# Substitutions in a minibinder against a Nudix hydrolase domain-containing protein

The target was a Nudix hydrolase domain-containing protein from Actinomycetes.

Target sequence: MHRFERVLPAALMVVPGPDGTVTFVRQLGGPYAGNWLLPGGGIEPGEPAEAAARREAREETGISVQDCSLFAVYEFTGKWEQGQYHLLMFAFLADRPQQVPAGFEGDNVGGIIQARPADIPLHSTDLRILTDAGLTSYPDDVVAPALAADGITMYAHRVGGTARFAAS

Starting minibinder: GLTPKEARKARLRAEAKRLNEDLVRGVDEIAERIREVGGDEEALAALQREHQELVRRFGPRFRAIRAALME

In silico complex, binder last:
Amino acid sequence: MHRFERVLPAALMVVPGPDGTVTFVRQLGGPYAGNWLLPGGGIEPGEPAEAAARREAREETGISVQDCSLFAVYEFTGKWEQGQYHLLMFAFLADRPQQVPAGFEGDNVGGIIQARPADIPLHSTDLRILTDAGLTSYPDDVVAPALAADGITMYAHRVGGTARFAAS
Amino acid sequence: GLTPKEARKARLRAEAKRLNEDLVRGVDEIAERIREVGGDEEALAALQREHQELVRRFGPRFRAIRAALME
């Protein structure tokens, strides 16, 4: 299927874990497959973005998020095996830390970890997302080169704040 | 080509990628063992501890690479 002709809506959930950790899944699909990424995926027809973020977190990690808030909308563009992509990503932050249930196997993911962001190889997009969520503090002169090295253009629209487009 | 600084950062990113492949392999091996223990709660708890220890062992190495990339 050719994906260049549409903007693809998606949602992700930043779920804090115990002891300053964050919940990551190894995504098996999409343009960033194989990386530790935040739980998330495509919004289904008729599905509100928050519902998609909650559903993806439950399906991929076993965590049923109680309260959450939208903190940003991101756009990711770049090239992958299937051509050019444009994702429209609604980013939600869960209100409290939760533990992945013992032995849970996530749907369509290659693994689940709860790790401190500094202890894993963060994807270039997560440098921005986790900083905007208040969980890390990477400056733009670190984030922008990392995105460029990955061939990714990322736009950020922060809710109720001073969110800015990535510098070019 | 690349300046010496750019070449150094490219090597650090490649090292991080290889290190991540080792982490992924370790996580996959533990996941397979979890599938094999069925409902044995004690064995499952032990495998979860192995999983957390695995992630902790990789942390210092990723932190060192990140610090070097920020120079």

All structures and binding changes described here came from computational prediction, and none was measured in an experiment.

## Variant 1: Ala31Lys

Ala31Lys was predicted to bind far more weakly than the starting design, which remained the parent sequence. Ala31, on binder helix 1, had only grazed target Glu105. A lysine might seem a natural partner for that acid, but the variant could not be placed reliably on the target. One possibility is that the position had too little room for a long, charged side chain.

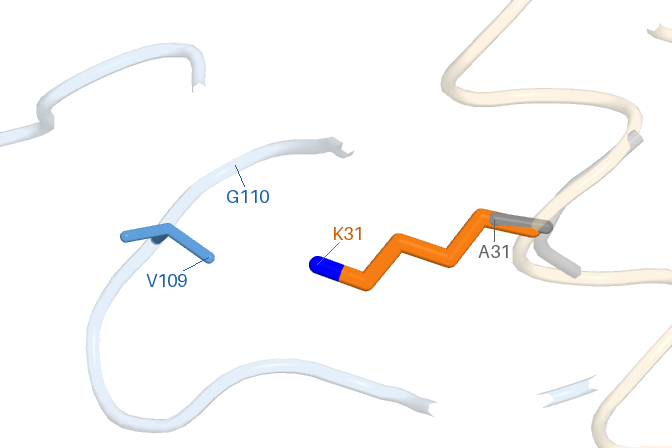
Ala31Lys near target Val109 and Gly110, with the old side chain in gray, the new one in orange and target residues in blue. Only one of the repeated predictions is pictured each time, with dashes for its possible hydrogen bonds; only those that persist from model to model count as bonds in the text.

## Variant 2: Arg66Pro

Predicted binding was also much weaker with Arg66Pro, in helix 2. The arginine had rested against target Ala118 and Tyr138 and hydrogen-bonded to Tyr138 and the Ile120 backbone. No trustworthy complex emerged with proline, which cannot donate those bonds and may also have distorted the helix.

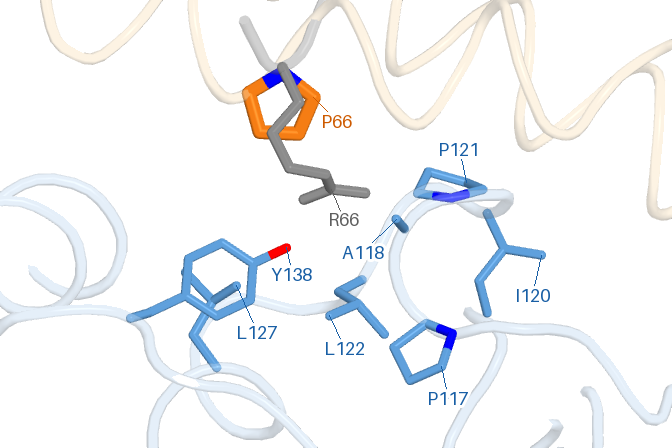
Arg66Pro overlaid on the parent's pose, with target Pro117, Ala118, Ile120 and Tyr138 among the residues shown.

## Variant 3: Val27Met

The Val27Met variant was predicted to bind more weakly. Val27 on helix 1 had leaned on target Trp36, and methionine kept that contact while also reaching target Ile113. The contacts alone did not explain the loss, although fixing a longer, more flexible side chain in place may have cost more than it returned.

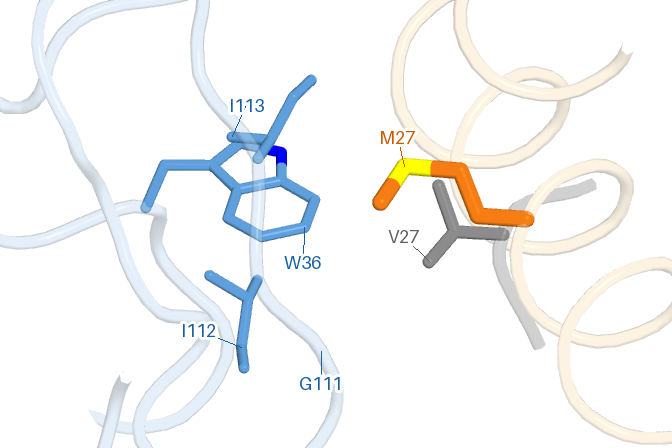
Val27Met beside target Trp36, Gly111, Ile112 and Ile113.

## Variant 4: Ile34Phe

With Ile34Phe, the binder was predicted to bind more tightly, and this variant became the parent sequence. Ile34 on helix 1 had lain against target Gly103, whereas phenylalanine covered both Ala102 and Gly103. Binder Leu23 also picked up a contact with target Trp36. Alanine and glycine leave a loop's backbone accessible, so a broad, flat ring plausibly covered this surface better than a branched side chain.

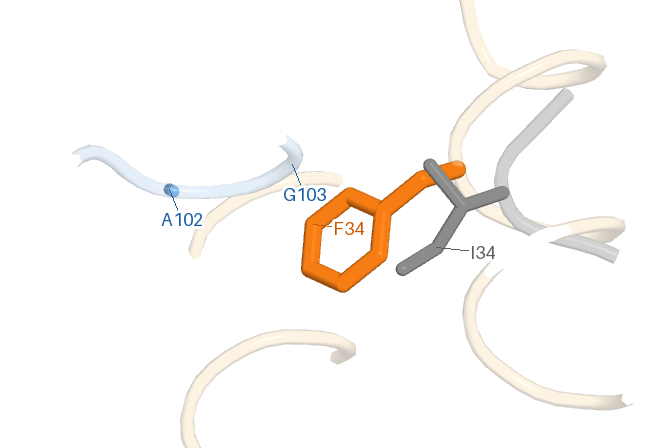
Ile34Phe next to target Ala102 and Gly103.

## Variant 5: Ala31Lys

Added to the parent sequence carrying Phe34, Ala31Lys again gave far weaker predicted binding. Here Ala31 had no persistent target contact, yet lysine once more left the binding mode uncertain. Seeing this in both backgrounds suggested that the trouble lay in lysine's bulk or charge, since alanine had so little interaction to lose.

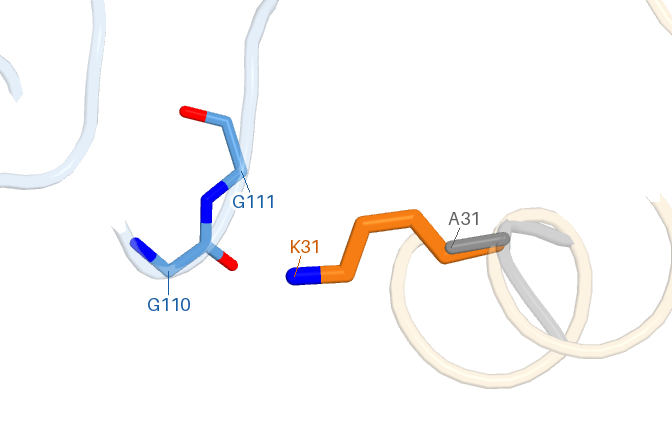
Ala31Lys superimposed on the parent's pose, near target Gly110 and Gly111.

## Variant 6: Arg63Leu

Arg63Leu was predicted to bind much more weakly. From helix 2, Arg63 had contacted target Ala118 and formed a salt bridge with Asp119. The variant yielded no dependable bound structure. Leucine suits helices well, so losing the charge pair was a likelier cause than damage to the fold.

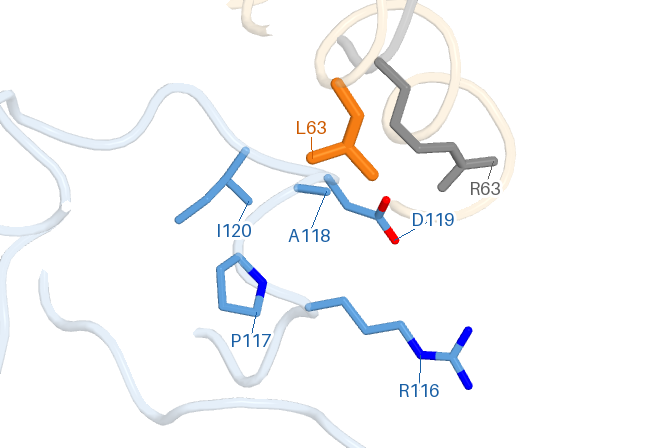
Arg63Leu overlaid on the parent's pose, alongside target Arg116 through Ile120.

## Variant 7: Gln52Gly

Computed binding weakened with Gln52Gly. Gln52 had only brushed target Gln99, and glycine made no lasting contact, although binder His51 gained packing against target Ile113. Such small changes offered little explanation. Glycine's backbone flexibility may instead have destabilized helix 2.

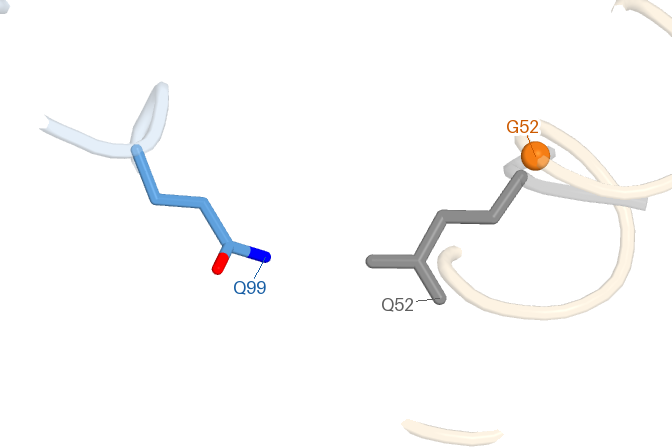
Gln52Gly shown with target Gln99.

## Variant 8: Arg66His

Arg66His left predicted binding about the same and was not carried forward. In this parent, Arg66 touched target Ala118 and hydrogen-bonded to the backbone of Ala118 and Ile120. Histidine preserved these interactions, adding a bond to the target's Pro117 backbone and packing against Leu122. Elsewhere, binder Arg63 gained a backbone-to-backbone bond with target Ala118, and binder Met70 met target Tyr138.

The extra contacts brought no net benefit. Together with the proline result, this suggested that position 66 needed a hydrogen-bond donor on an intact helix more than arginine specifically.

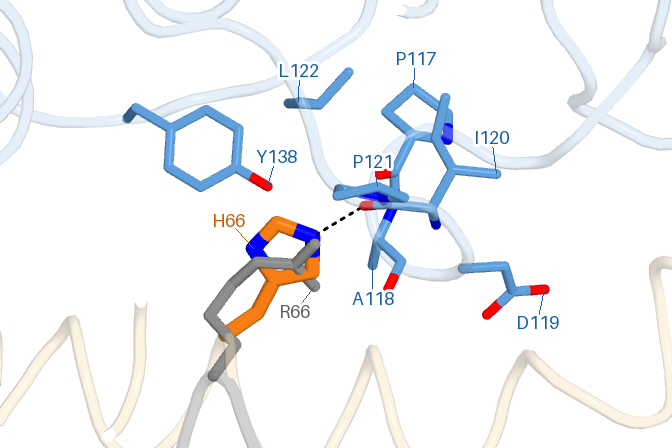
Arg66His with target Pro117 through Leu122 and Tyr138.

## Variant 9: Arg35His

The binder was expected to bind more weakly with Arg35His. Arg35 on helix 1 had lain along target Glu105 and formed a salt bridge with it, while histidine offered only a hydrogen bond. Being shorter and mostly uncharged at neutral pH, histidine was probably a poorer partner for the carboxylate.

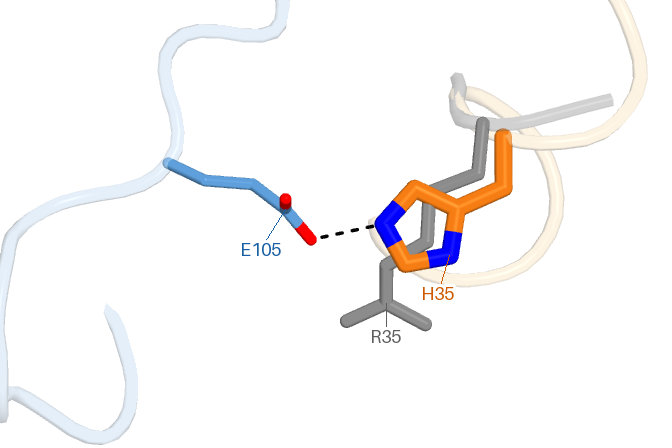
Arg35His opposite target Glu105.

## Variant 10: Arg63Pro

Arg63Pro weakened predicted binding sharply. It removed the side chain that had touched target Ala118 and paired with Asp119, and the resulting complex was too uncertain to interpret. Proline may have disrupted helix 2, but leucine had also fared badly here, pointing to the missing arginine interactions as a shared cause.

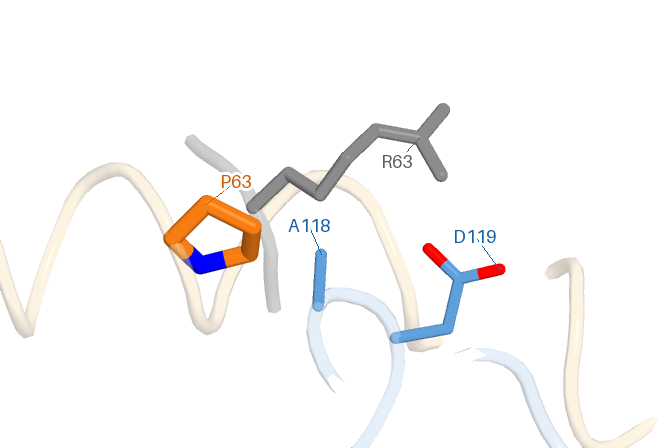
Arg63Pro beside target Ala118 and Asp119.

## Variant 11: Gly59His

Far weaker binding was predicted for Gly59His. Gly59 on helix 2 had made only glancing contact with target Asp119, and no convincing arrangement was found with histidine. The helix may have passed so close to the target here that an imidazole ring could not fit.

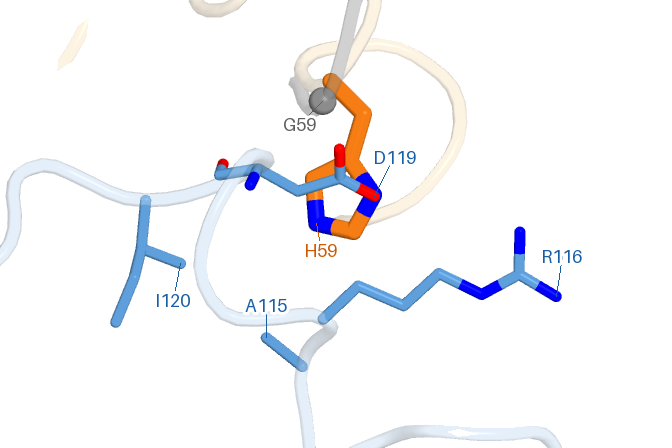
Gly59His superimposed on the parent's pose, near target Ala115, Arg116, Asp119 and Ile120.

## Variant 12: His51Gln

His51Gln was predicted to bind more tightly, and Gln51 joined Phe34 in the parent sequence. Both histidine and glutamine hydrogen-bonded from helix 2 to the backbone of Ile112, in a target strand. The differences appeared elsewhere: binder Val27 reached target Ile113, binder Gln48 bonded to the target's Val100 backbone, and binder Leu23 lost its contact with target Trp36. The more flexible glutamine may have maintained the strand bond while letting both helices settle more favorably.

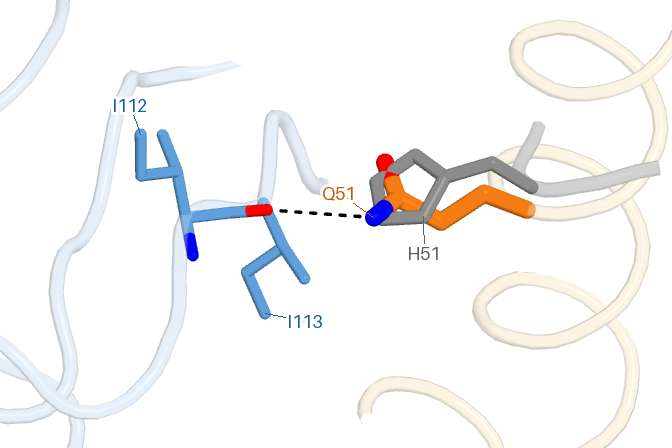
His51Gln next to target Ile112 and Ile113.

## Variant 13: Phe62His

Against the updated parent sequence, Phe62His was predicted to bind more weakly. Phe62 on helix 2 had covered target Asp119, Ile120 and Pro121. Histidine retained those contacts and added a hydrogen bond to the Asp119 backbone, while binder Leu23 regained target Trp36. The new bond probably failed to repay the cost of burying a polar ring against a largely nonpolar patch.

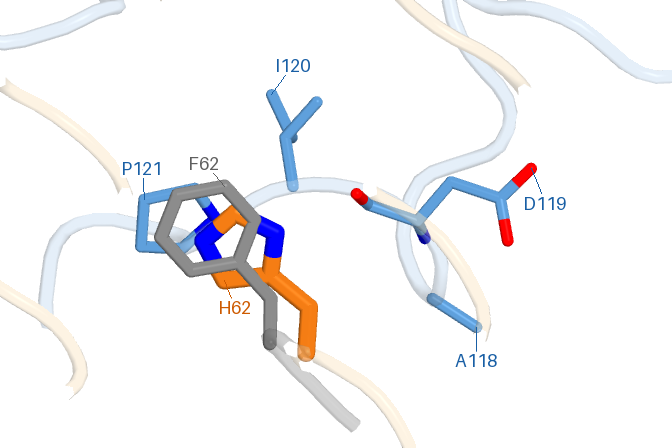
Phe62His with target Ala118, Asp119, Ile120 and Pro121.

## Variant 14: Asn20Trp

Asn20Trp made modelled binding much weaker. Asn20 on helix 1 had hydrogen-bonded to target Trp36 and nestled against Pro121. With tryptophan, the binder had no reliable placement. The large indole likely could neither fit that space nor reproduce the small amide's hydrogen bond.

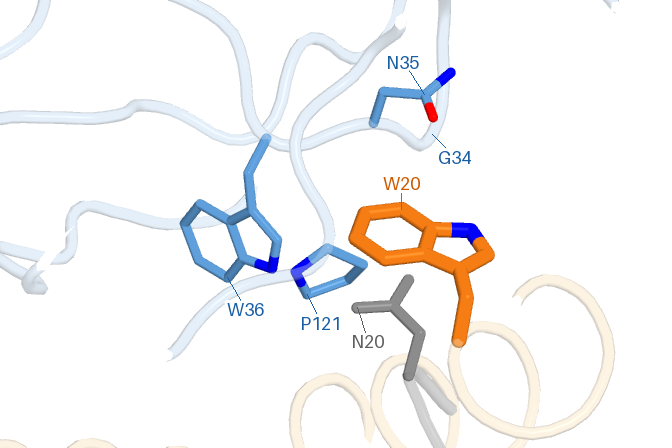
Asn20Trp overlaid on the parent's pose, among target Gly34, Asn35, Trp36 and Pro121.

## Variant 15: Leu44Ser

Predicted binding was essentially unchanged by Leu44Ser, so the parent sequence kept leucine. Leu44 on helix 2 had skimmed target Ala102 and Gly103, and serine lightly touched only Ala102. Tolerance of such a different side chain suggested a peripheral position.

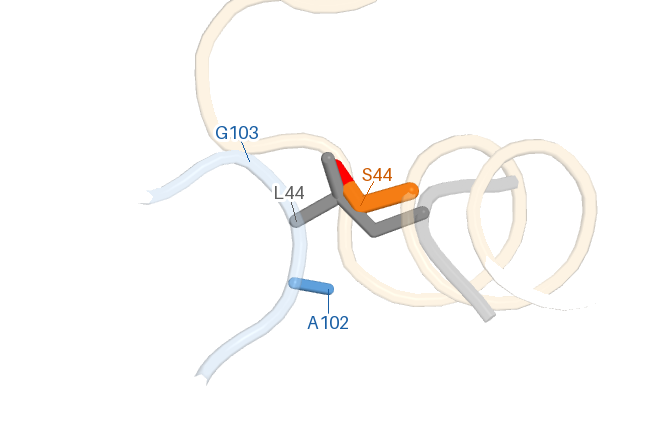
Leu44Ser near target Ala102 and Gly103.

## Variant 16: Gln48Ser

The Gln48Ser variant was predicted to bind more weakly. From helix 2, Gln48 had packed against target Gln99 and Ala102 and hydrogen-bonded to Gln99 and the Val100 backbone. Serine retained just a faint contact with Ala102. Though also polar, it was apparently too short to bond with this loop.

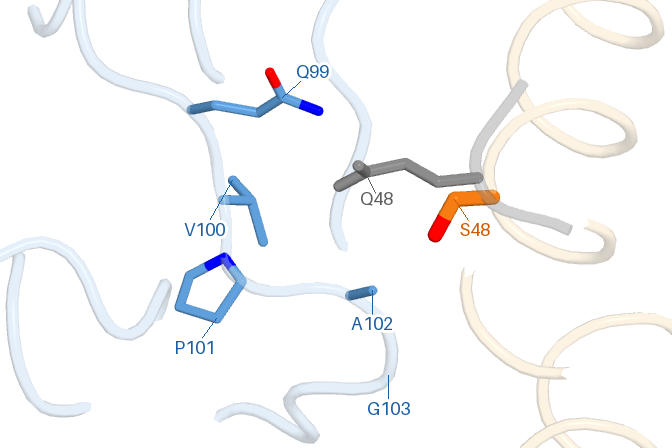
Gln48Ser alongside target Gln99 through Gly103.

## What the predictions favored

The best design was Ile34Phe/His51Gln, which had a confidently modelled interface and was predicted to bind far more tightly than the starting minibinder.

Final sequence: GLTPKEARKARLRAEAKRLNEDLVRGVDEIAERFREVGGDEEALAALQREQQELVRRFGPRFRAIRAALME

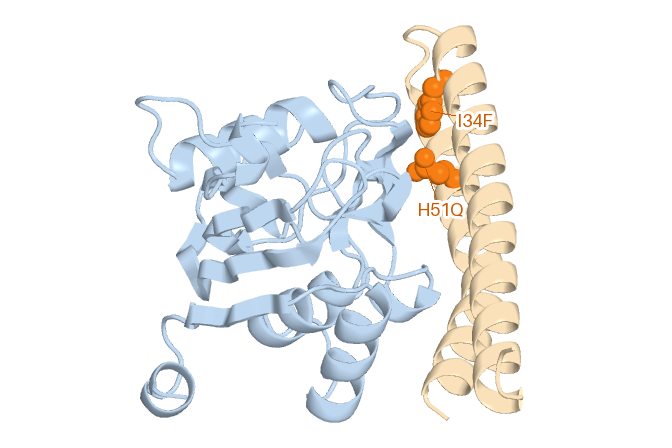
The final complex, with the target in pale blue, the binder in pale orange and the Ile34Phe/His51Gln side chains as orange spheres.

On binder helix 1, the predictions favored a small amide at position 20 and a compact hydrophobic residue at 27, both facing target Trp36. They also favored an aromatic ring at 34 over target Gly103 and arginine at 35 opposite target Glu105. On helix 2, they preferred glutamines at 48 and 51 to reach the target backbone, a nonpolar ring at 62, and arginine at 63 for target Asp119. Either arginine or histidine served as the hydrogen-bond donor at 66.

Binder Val24, Val55 and Met70 supplied further packing, and binder Asp28 formed a salt bridge with target Arg26, but no substitution tested them.

The predictions argued against lysine at 31, bulky rings at 20 and 59, glycine at 52, and proline at 63 or 66. Overall, they favored preserving the salt bridges and backbone hydrogen bonds and matching each side chain to the space available, since extra contacts alone did not ensure tighter predicted binding.